Redesigning an antibody Fv against a YlxR domain protein

Our target is a YlxR domain-containing protein from Fundidesulfovibrio. The site spans strands, helices and loops, and mixes hydrophobic side chains with charged ones.

Here is the target: MNPRNEPYAGPVRTCMVCRRRFPKHELTRHIWNGDLTPDVAQILPGRGYYRCAGEACTAKFPKRAAAARKGKGEGKRDEA

And here is the starting antibody: VH: QVQLVQSGAEVKKPGASVKVSCKASGYTIIGHLVHWVRQAPGQGLEYMGWIYAYNGNTNYAQKFQGRVTMTRDTSISTVYMEVRRLRSDDTAVYYCATIERSRSVWGQGTLVTVSS VL: DIVMTQSPSSLSASVGDRVTITCRASQNINNHLHWYQHEPGKAPKLLIYAASRLAGGVTSRFSGSGSGTDFTLTISTLQPEDFATYYCLQLMSNPLTFGGGTKVDIK

Structure prediction before any mutation:
């Protein structure tokens, strides 16, 4: 069976742009560390901001992450 | 449809600089890390570093720190990679790529030849 | 830097053979590993991501396995178009690093 179609039972996260849920390993996590910082291995401390690989989502994400930071200063902490 | 298009081949003398461009077509680079990788004749793939197009932050492999500068112009969906103080062992095909967790898009490569 | 040790450096095999290529990471990289196929004159092509998942459009003759430090790329039934050099790439930490490559020659 092709693994891409295999059911996934592990952790999922939401793309903050398209609002769809994905396996965590398919999303790019970002954190704020003085500046918006990609967390490729998903190991850095802090609140995680996730996007999927979709082109529209990739383009819109930095602005959305900046807006979410300002508007949700007490958001749920996301463990890496 | 989605592609990275690089500038053409360059022939340079030792001591010169070269600046290779990498333009995204069919998508924008602003939310991507754009990676640079080279391959010298008879050698494997060698990772050079990345630029985050959104803010211009860079990360260089130690071998290239101090000789390589990456920049971007998001208004034309283009990144640049410059190698200064060229040596003959900088002769290689240079690739740009957007390397995502589950997909990657690569430029066609740019041959840079350094010879006296 | 994380060192990726790839073996063998080259091999020859016949059409129809099962081919196995390995990479060993100098430290734990979880599943943050890509496998690439690289043909002369072309850009590298992503085959496997997350150590074991097929990239879009890649034939199921390719499979990947492993996690942590030991990883394997397998070609189940070697075809003439599989003549290429194969690279692993770790994406666990900066700088990203490639293995030394495995050149596969078809007998």
């Amino acid at each position: 069976m092709n693994p891409r179609n295999e059911p996934y039972a592990g952790p999922v996260r939401t793309c903050m742009v398209c609002r769809r849920r994905f396996p965590k390993h398919e999303l790019t996590r970002h954190i704020w560390n003085g500046d918006l910082t990609p967390d490729v291995a998903q190991i850095l401390p802090g609140r995680g901001y996730y996007r999927c690989a979709g082109e529209a989502c990739t383009a819109k994400f930095p602005k959305r992450a900046a807006a979410a930071r300002k508007g949700k200063g007490e958001g749920k902490r996301d463990e890496a | 449809q989605v592609q990275l298009v690089q500038s053409g081949a360059e022939v340079k003398k030792p001591g010169a600089s070269v600046k290779v461009s990498c333009k995204a077509s069919g998508y924008t680079i602003i939310g991507h890390l754009v990676h640079w990788v080279r391959q010298a004749p008879g050698q494997g793939l060698e990772y050079m570093g990345w630029i985050y197009a959104y803010n211009g932050n860079t990360n260089y492999a130690q071998k290239f720190q101090g000789r390589v500068t990456m920049t971007r112009d998001t208004s034309i969906s283009t990144v640049y990679m410059e190698v200064r103080r060229l040596r003959s062992d900088d002769t290689a095909v240079y690739y740009c790529a957007t390397i995502e967790r589950s997909r990657s898009v690569w430029g066609q490569g740019t041959l840079v030849t350094v010879s006296s | 830097d994380i060192v990726m040790t790839q073996s063998p450096s080259s091999l020859s095999a016949s059409v129809g053979d099962r081919v196995t290529i390995t990479c060993r990471a100098s430290q734990n990289i979880n599943n943050h590993l890509h496998w690439y196929q690289h043909e002369p004159g072309k850009a590298p092509k992503l085959l496997i991501y997350a150590a074991s998942r097929l990239a879009g459009g890649v034939t199921s003759r390719f499979s990947g396995s492993g996690s942590g430090t030991d990883f394997t790329l397998t070609i189940s039934t070697l075809q003439p178009e599989d003549f290429a050099t194969y690279y692993c790439l770790q994406l666990m930490s900066n700088p990203l690093t490639f293995g030394g490559g495995t050149k596969v020659d078809i007998k």

Numbering is sequential along each chain. I call antibody residues heavy-chain or light-chain, and the residues they contact are always the target's. Every structure and every change in binding comes from a computer prediction, with nothing measured at the bench.

We begin with heavy-chain Y52N, in CDR-H2, where the tyrosine rests against the target's L36 and P38. The result is a large predicted loss. The antibody can no longer be placed reliably, perhaps because a small polar side chain cannot cover that hydrophobic patch.

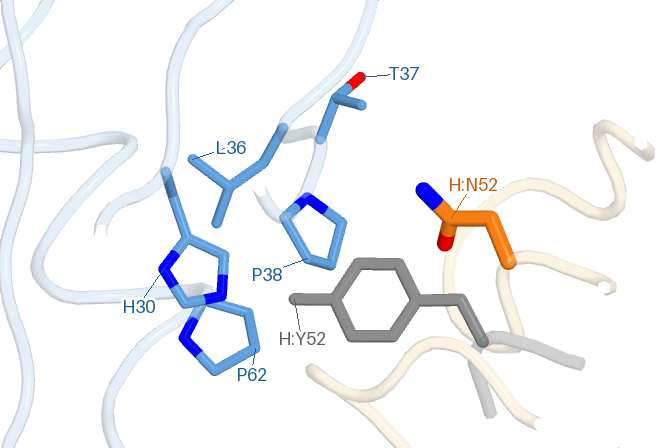
Heavy-chain Y52N near target L36 and P38, with the old side chain gray, the new one orange and target residues blue. Each close-up shows one of several predicted models, with close polar atoms joined by dashes; some don't hold up in repeat predictions, and the text doesn't count them.

Next comes heavy-chain R103K, in CDR-H3, replacing an arginine that forms a salt bridge with the target's E55. Predicted binding is about the same, so the start remains the running best. The lysine lies against A53 and hydrogen-bonds to its backbone, which may make up for the missing bridge.

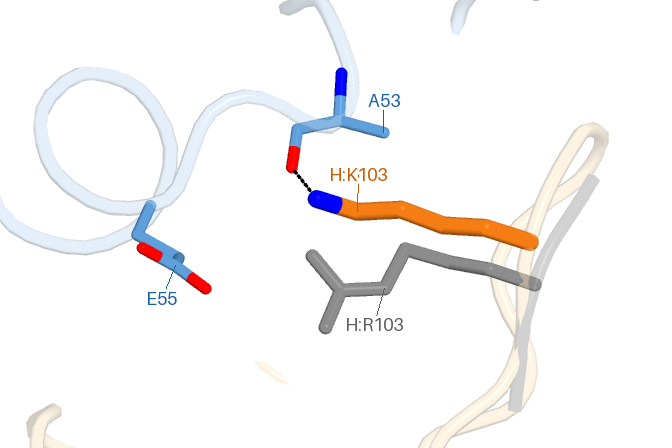
Heavy-chain R103K with target A53 and E55.

Light-chain Y49I changes a framework tyrosine that only grazes the target's E26. The predicted effect is neutral, and the mutation is dropped. Isoleucine finds no lasting contact, but there was probably little to lose.

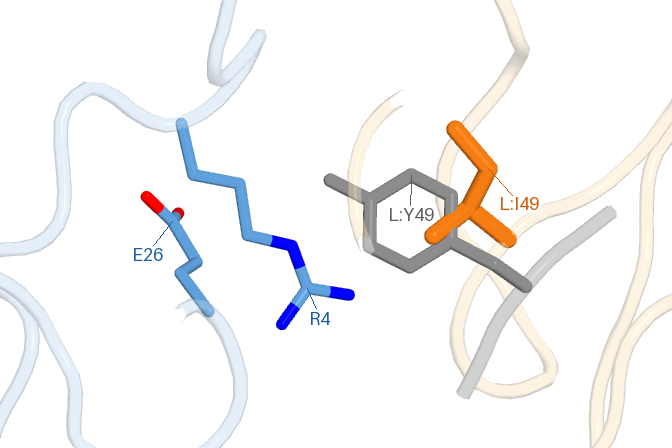
Light-chain Y49I with target R4 and E26.

Now take heavy-chain Y52T, which swaps the ring on the target's L36 and P38 for a short, branched side chain. This design is expected to be a much weaker binder. No dependable complex emerges, suggesting that threonine, like asparagine, cannot stand in for the ring.

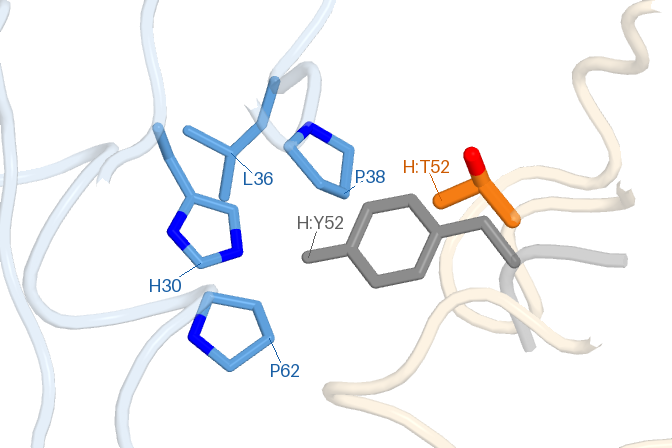
Heavy-chain Y52T with target H30, L36 and P38.

Heavy-chain G31F adds a ring in CDR-H1, where the glycine backbone hydrogen-bonds to the target's R51. The predicted effect is strongly negative. The binding geometry becomes uncertain, so we can only guess that bulk crowds the site or that the loop needs glycine's flexibility.

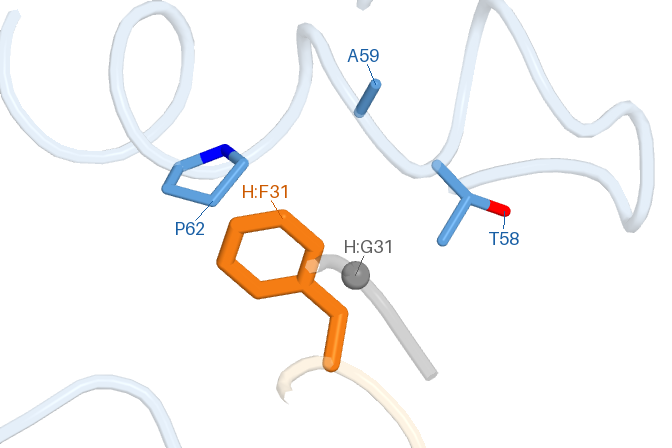
Heavy-chain G31F with target T58, A59 and P62.

The next design combines heavy-chain N55Y with light-chain L54V and L91D. The asparagine hydrogen-bonds to the target's D35 and the backbone of L36, while the first leucine contacts N2 and the second brushes V40 and A41. Together they bring a large predicted loss. There is no trustworthy arrangement to inspect. Lost hydrogen bonds or a charge beside hydrophobic residues could each be responsible.

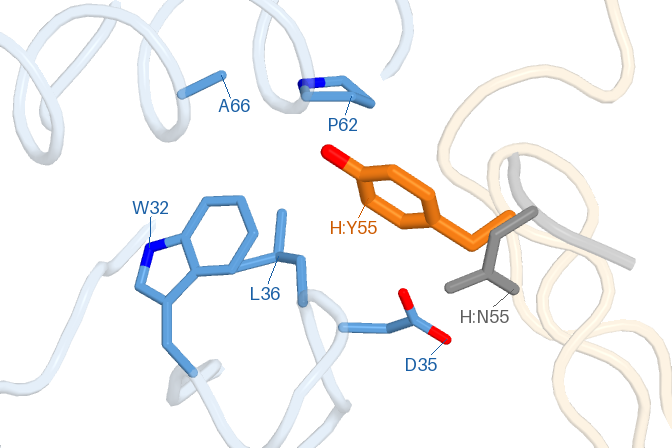
Heavy-chain N55Y with target D35 and L36.

Consider heavy-chain N57K, R101P and R103K together. The asparagine hydrogen-bonds to the target's D35, the first arginine to the backbones of H25, L27 and V40, and the second arginine pairs with E55. We get a predicted gain, and this becomes the running best.

Heavy-chain K57 now meets the target's T37, the proline sits against E26, and heavy-chain K103 engages A53. Nearby, heavy-chain W50 gains contact with P38, and heavy-chain Y52 hydrogen-bonds to H30. Proline may steady CDR-H3 in a useful shape. Since R103K alone was neutral, the other mutations probably matter, but we cannot divide the credit.

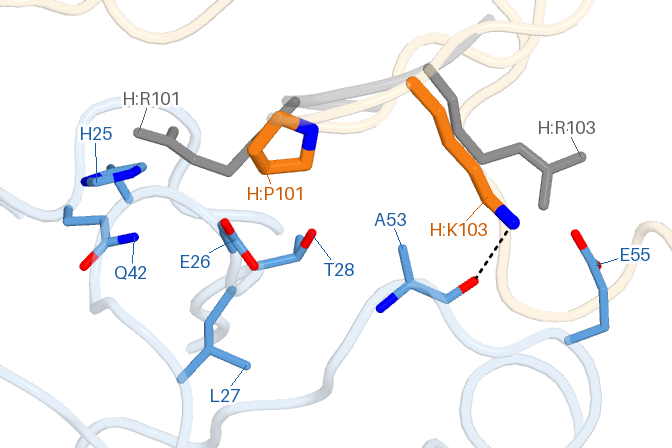
Heavy-chain R101P and R103K with target H25, E26, A53 and E55.

On that background come heavy-chain Y52I and S102N with light-chain A50Y. The tyrosine contacts the target's H30, L36 and P38, the serine skims E26, and the alanine lies against H25. A much weaker binder is expected. The complex cannot be modelled with confidence. Losing the ring fits the earlier results, though the other mutations may contribute.

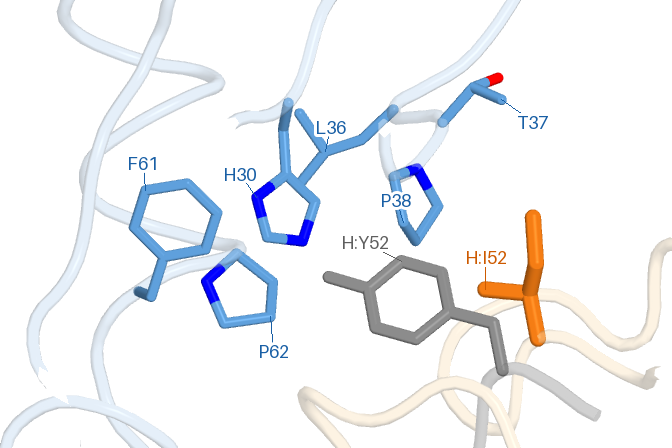
Heavy-chain Y52I with target H30, L36 and P38.

Heavy-chain G31Y replaces the glycine whose backbone bonds to the target's R51. The predicted effect is negative. Tyrosine reaches T58, A59 and P62 on a target helix, but the R51 bond disappears, heavy-chain I30 leaves A59, and heavy-chain Y52 loses its bond to H30. The added packing apparently costs more than it returns.

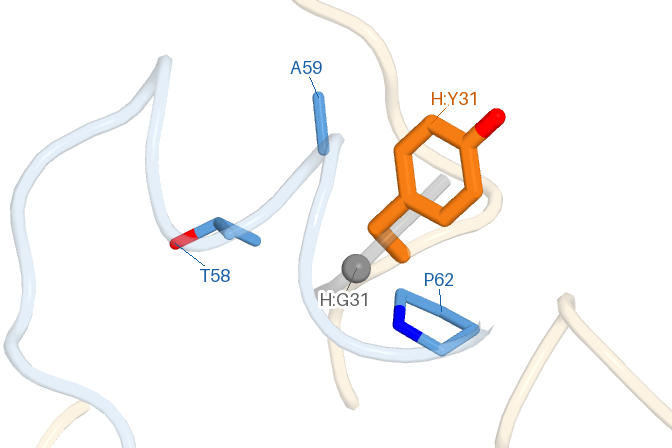
Heavy-chain G31Y with target T58, A59 and P62.

Now heavy-chain Y52G is paired with light-chain N94I. The tyrosine covers the target's H30, L36 and P38, whereas the asparagine just reaches V40. The predicted loss is large. Isoleucine stays marginal, glycine holds no contact, and heavy-chain W50, Y54 and K57 lose their packing against the target's strand. That pattern suggests the ring also supports its neighbours.

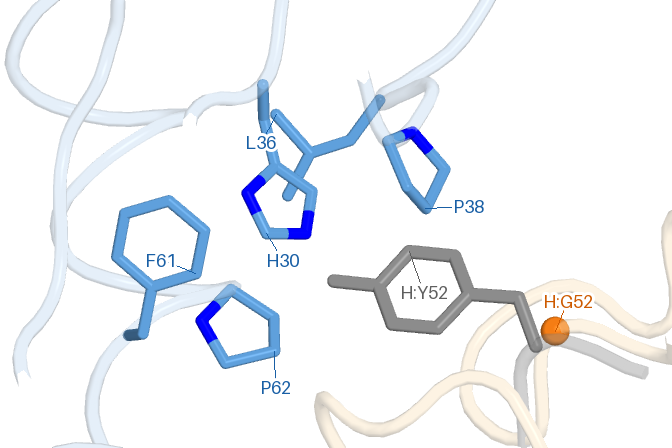
Heavy-chain Y52G with target H30, L36 and P38.

Another design brings heavy-chain L33F and W50E with light-chain H32Q. The leucine and tryptophan both touch the target's P38, and the histidine touches A41. The predicted effect is strongly negative. Phenylalanine still meets P38, but glutamate has no steady partner and glutamine only skims V40 and A41. Trading a broad ring for a charge is a plausible cause, though it is not tested alone.

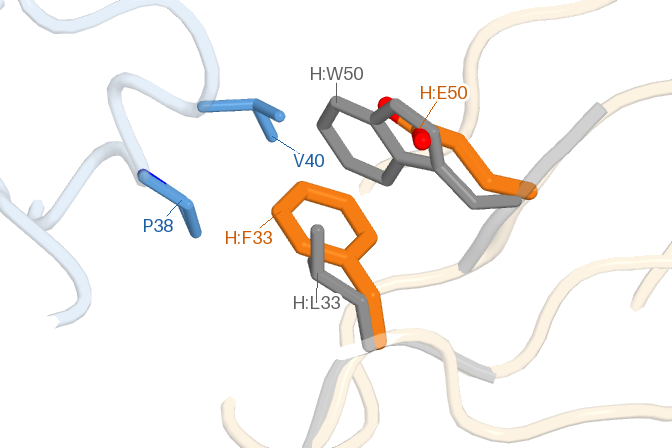
Heavy-chain L33F and W50E with target P38 and V40.

Then we have heavy-chain Y27F and Y52R with light-chain Y49D. In that order, the tyrosines contact the target's E55, the patch of H30, L36 and P38, and the pair H25 and E26. This design is expected to bind far more weakly. It yields no reliable placement. Arginine may suit the patch poorly, and aspartate may repel E26.

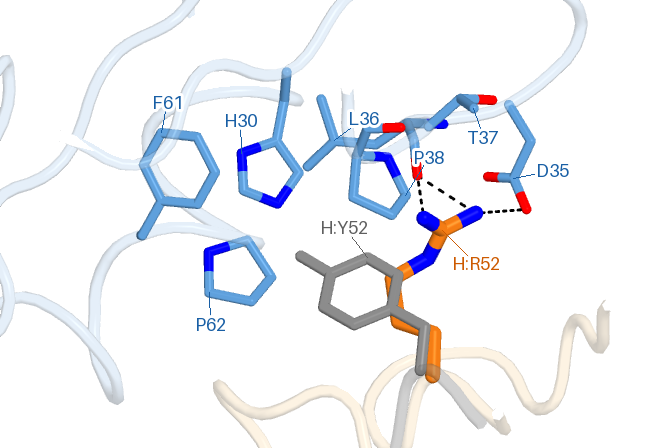
Heavy-chain Y52R with target H30, L36 and P38.

Heavy-chain L33V shortens a CDR-H1 side chain that rests on the target's P38. We expect a stronger binder, and the valine joins the running best. It keeps the P38 contact, while light-chain M92 picks up I43, heavy-chain I30 leaves A59 and light-chain H32 leaves A41. The smaller residue may let the antibody settle differently, although these exchanges do not clearly explain the gain.

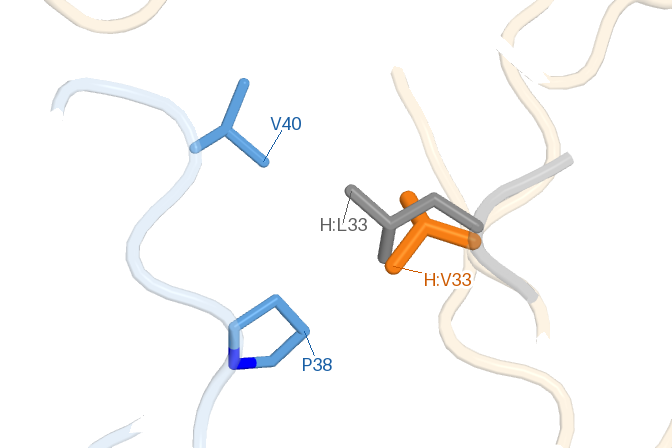
Heavy-chain L33V with target P38 and V40.

Heavy-chain S102D and light-chain S52I change serines that lightly touch the target's E26 and N5, respectively. Predicted binding hardly moves, and neither is kept. Isoleucine makes no stable contact, and aspartate sits close to the like charge of E26. A new hydrogen bond from light-chain R53 to H25 may help offset that repulsion.

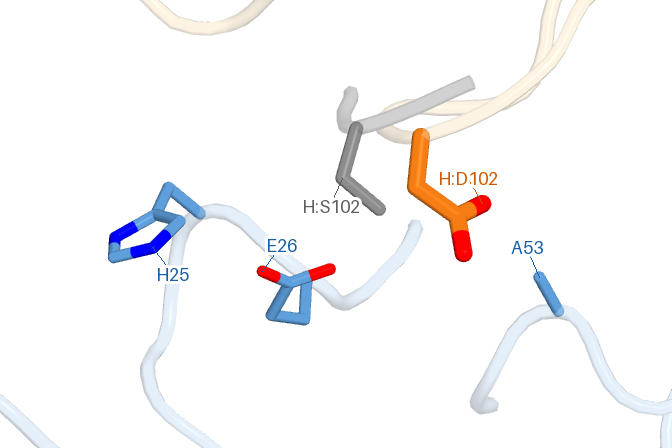
Heavy-chain S102D with target H25, E26 and A53.

Next are heavy-chain S102G and light-chain N94E. The serine grazes the target's E26, and the asparagine, in CDR-L3, grazes V40 and A41. The predicted effect is positive, and both are carried forward. Glycine has no steady contact and glutamate remains peripheral, so the cause may be indirect. Among the shifts elsewhere, heavy-chain N55 gains a hydrogen bond to D35, while heavy-chain K57 trades a salt bridge with D35 for a bond to the backbone of N33.

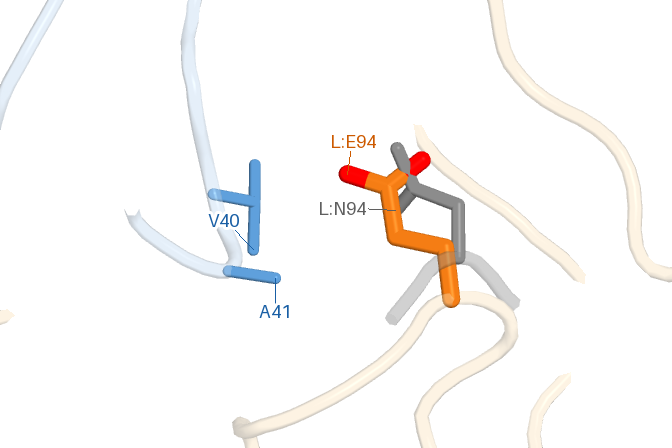
Light-chain N94E with target V40 and A41.

Now consider heavy-chain H32Y and G102S with light-chain N31T. The histidine hydrogen-bonds to the target's E55 and leans on T58, the glycine has no regular partner, and the asparagine brushes H25. There is essentially no predicted change, so the running best stands. Tyrosine keeps T58 without the E55 bond, serine meets E26, and threonine holds no contact. Small gains and losses may cancel.

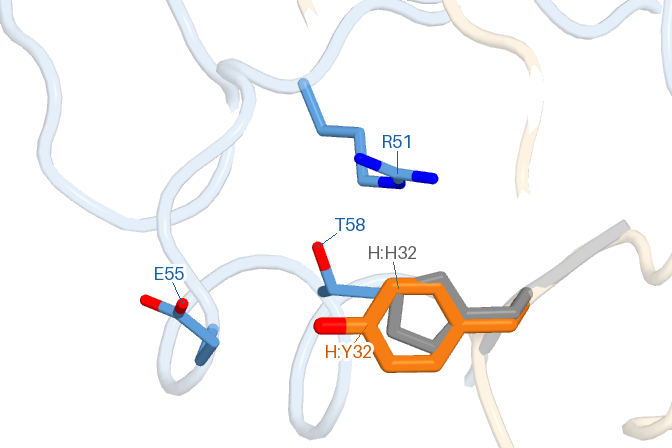
Heavy-chain H32Y with target R51, E55 and T58.

The best design overall therefore carries heavy-chain L33V, N57K, R101P, S102G and R103K, plus light-chain N94E. Its interface is modelled with confidence, and it is expected to be a much stronger binder than the start.

Here is its sequence: VH: QVQLVQSGAEVKKPGASVKVSCKASGYTIIGHVVHWVRQAPGQGLEYMGWIYAYNGKTNYAQKFQGRVTMTRDTSISTVYMEVRRLRSDDTAVYYCATIEPGKSVWGQGTLVTVSS VL: DIVMTQSPSSLSASVGDRVTITCRASQNINNHLHWYQHEPGKAPKLLIYAASRLAGGVTSRFSGSGSGTDFTLTISTLQPEDFATYYCLQLMSEPLTFGGGTKVDIK

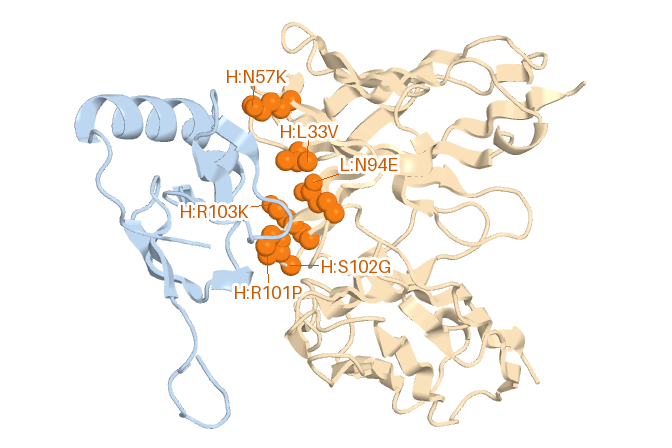
The final complex, with the target pale blue, the antibody pale orange and side chains that differ from the start as orange spheres.

So what does this target want? Above all, the predictions favor tyrosine at heavy-chain 52, over the target's L36 and P38, flanked by the rings of heavy-chain W50 and Y54 and a compact valine at heavy-chain 33. They favor glycine at heavy-chain 31, whose backbone joins the acidic heavy-chain E100 in holding the target's R51.

Around that core, the preferred model places polar heavy-chain N55 and K57 by the target's D35 and T37. Proline at heavy-chain 101 lies by H25 and E26, although it, like heavy-chain K57 and G102 and light-chain E94, has support only in combination. Either arginine or lysine serves at heavy-chain 103 in the starting background.

The predictions argue against replacing heavy-chain Y52 with small, aliphatic or charged residues, and against an aromatic ring at heavy-chain 31. More tentatively, since those mutations came in groups, they also discourage an acid at heavy-chain 50 and a bulky ring in place of heavy-chain N55.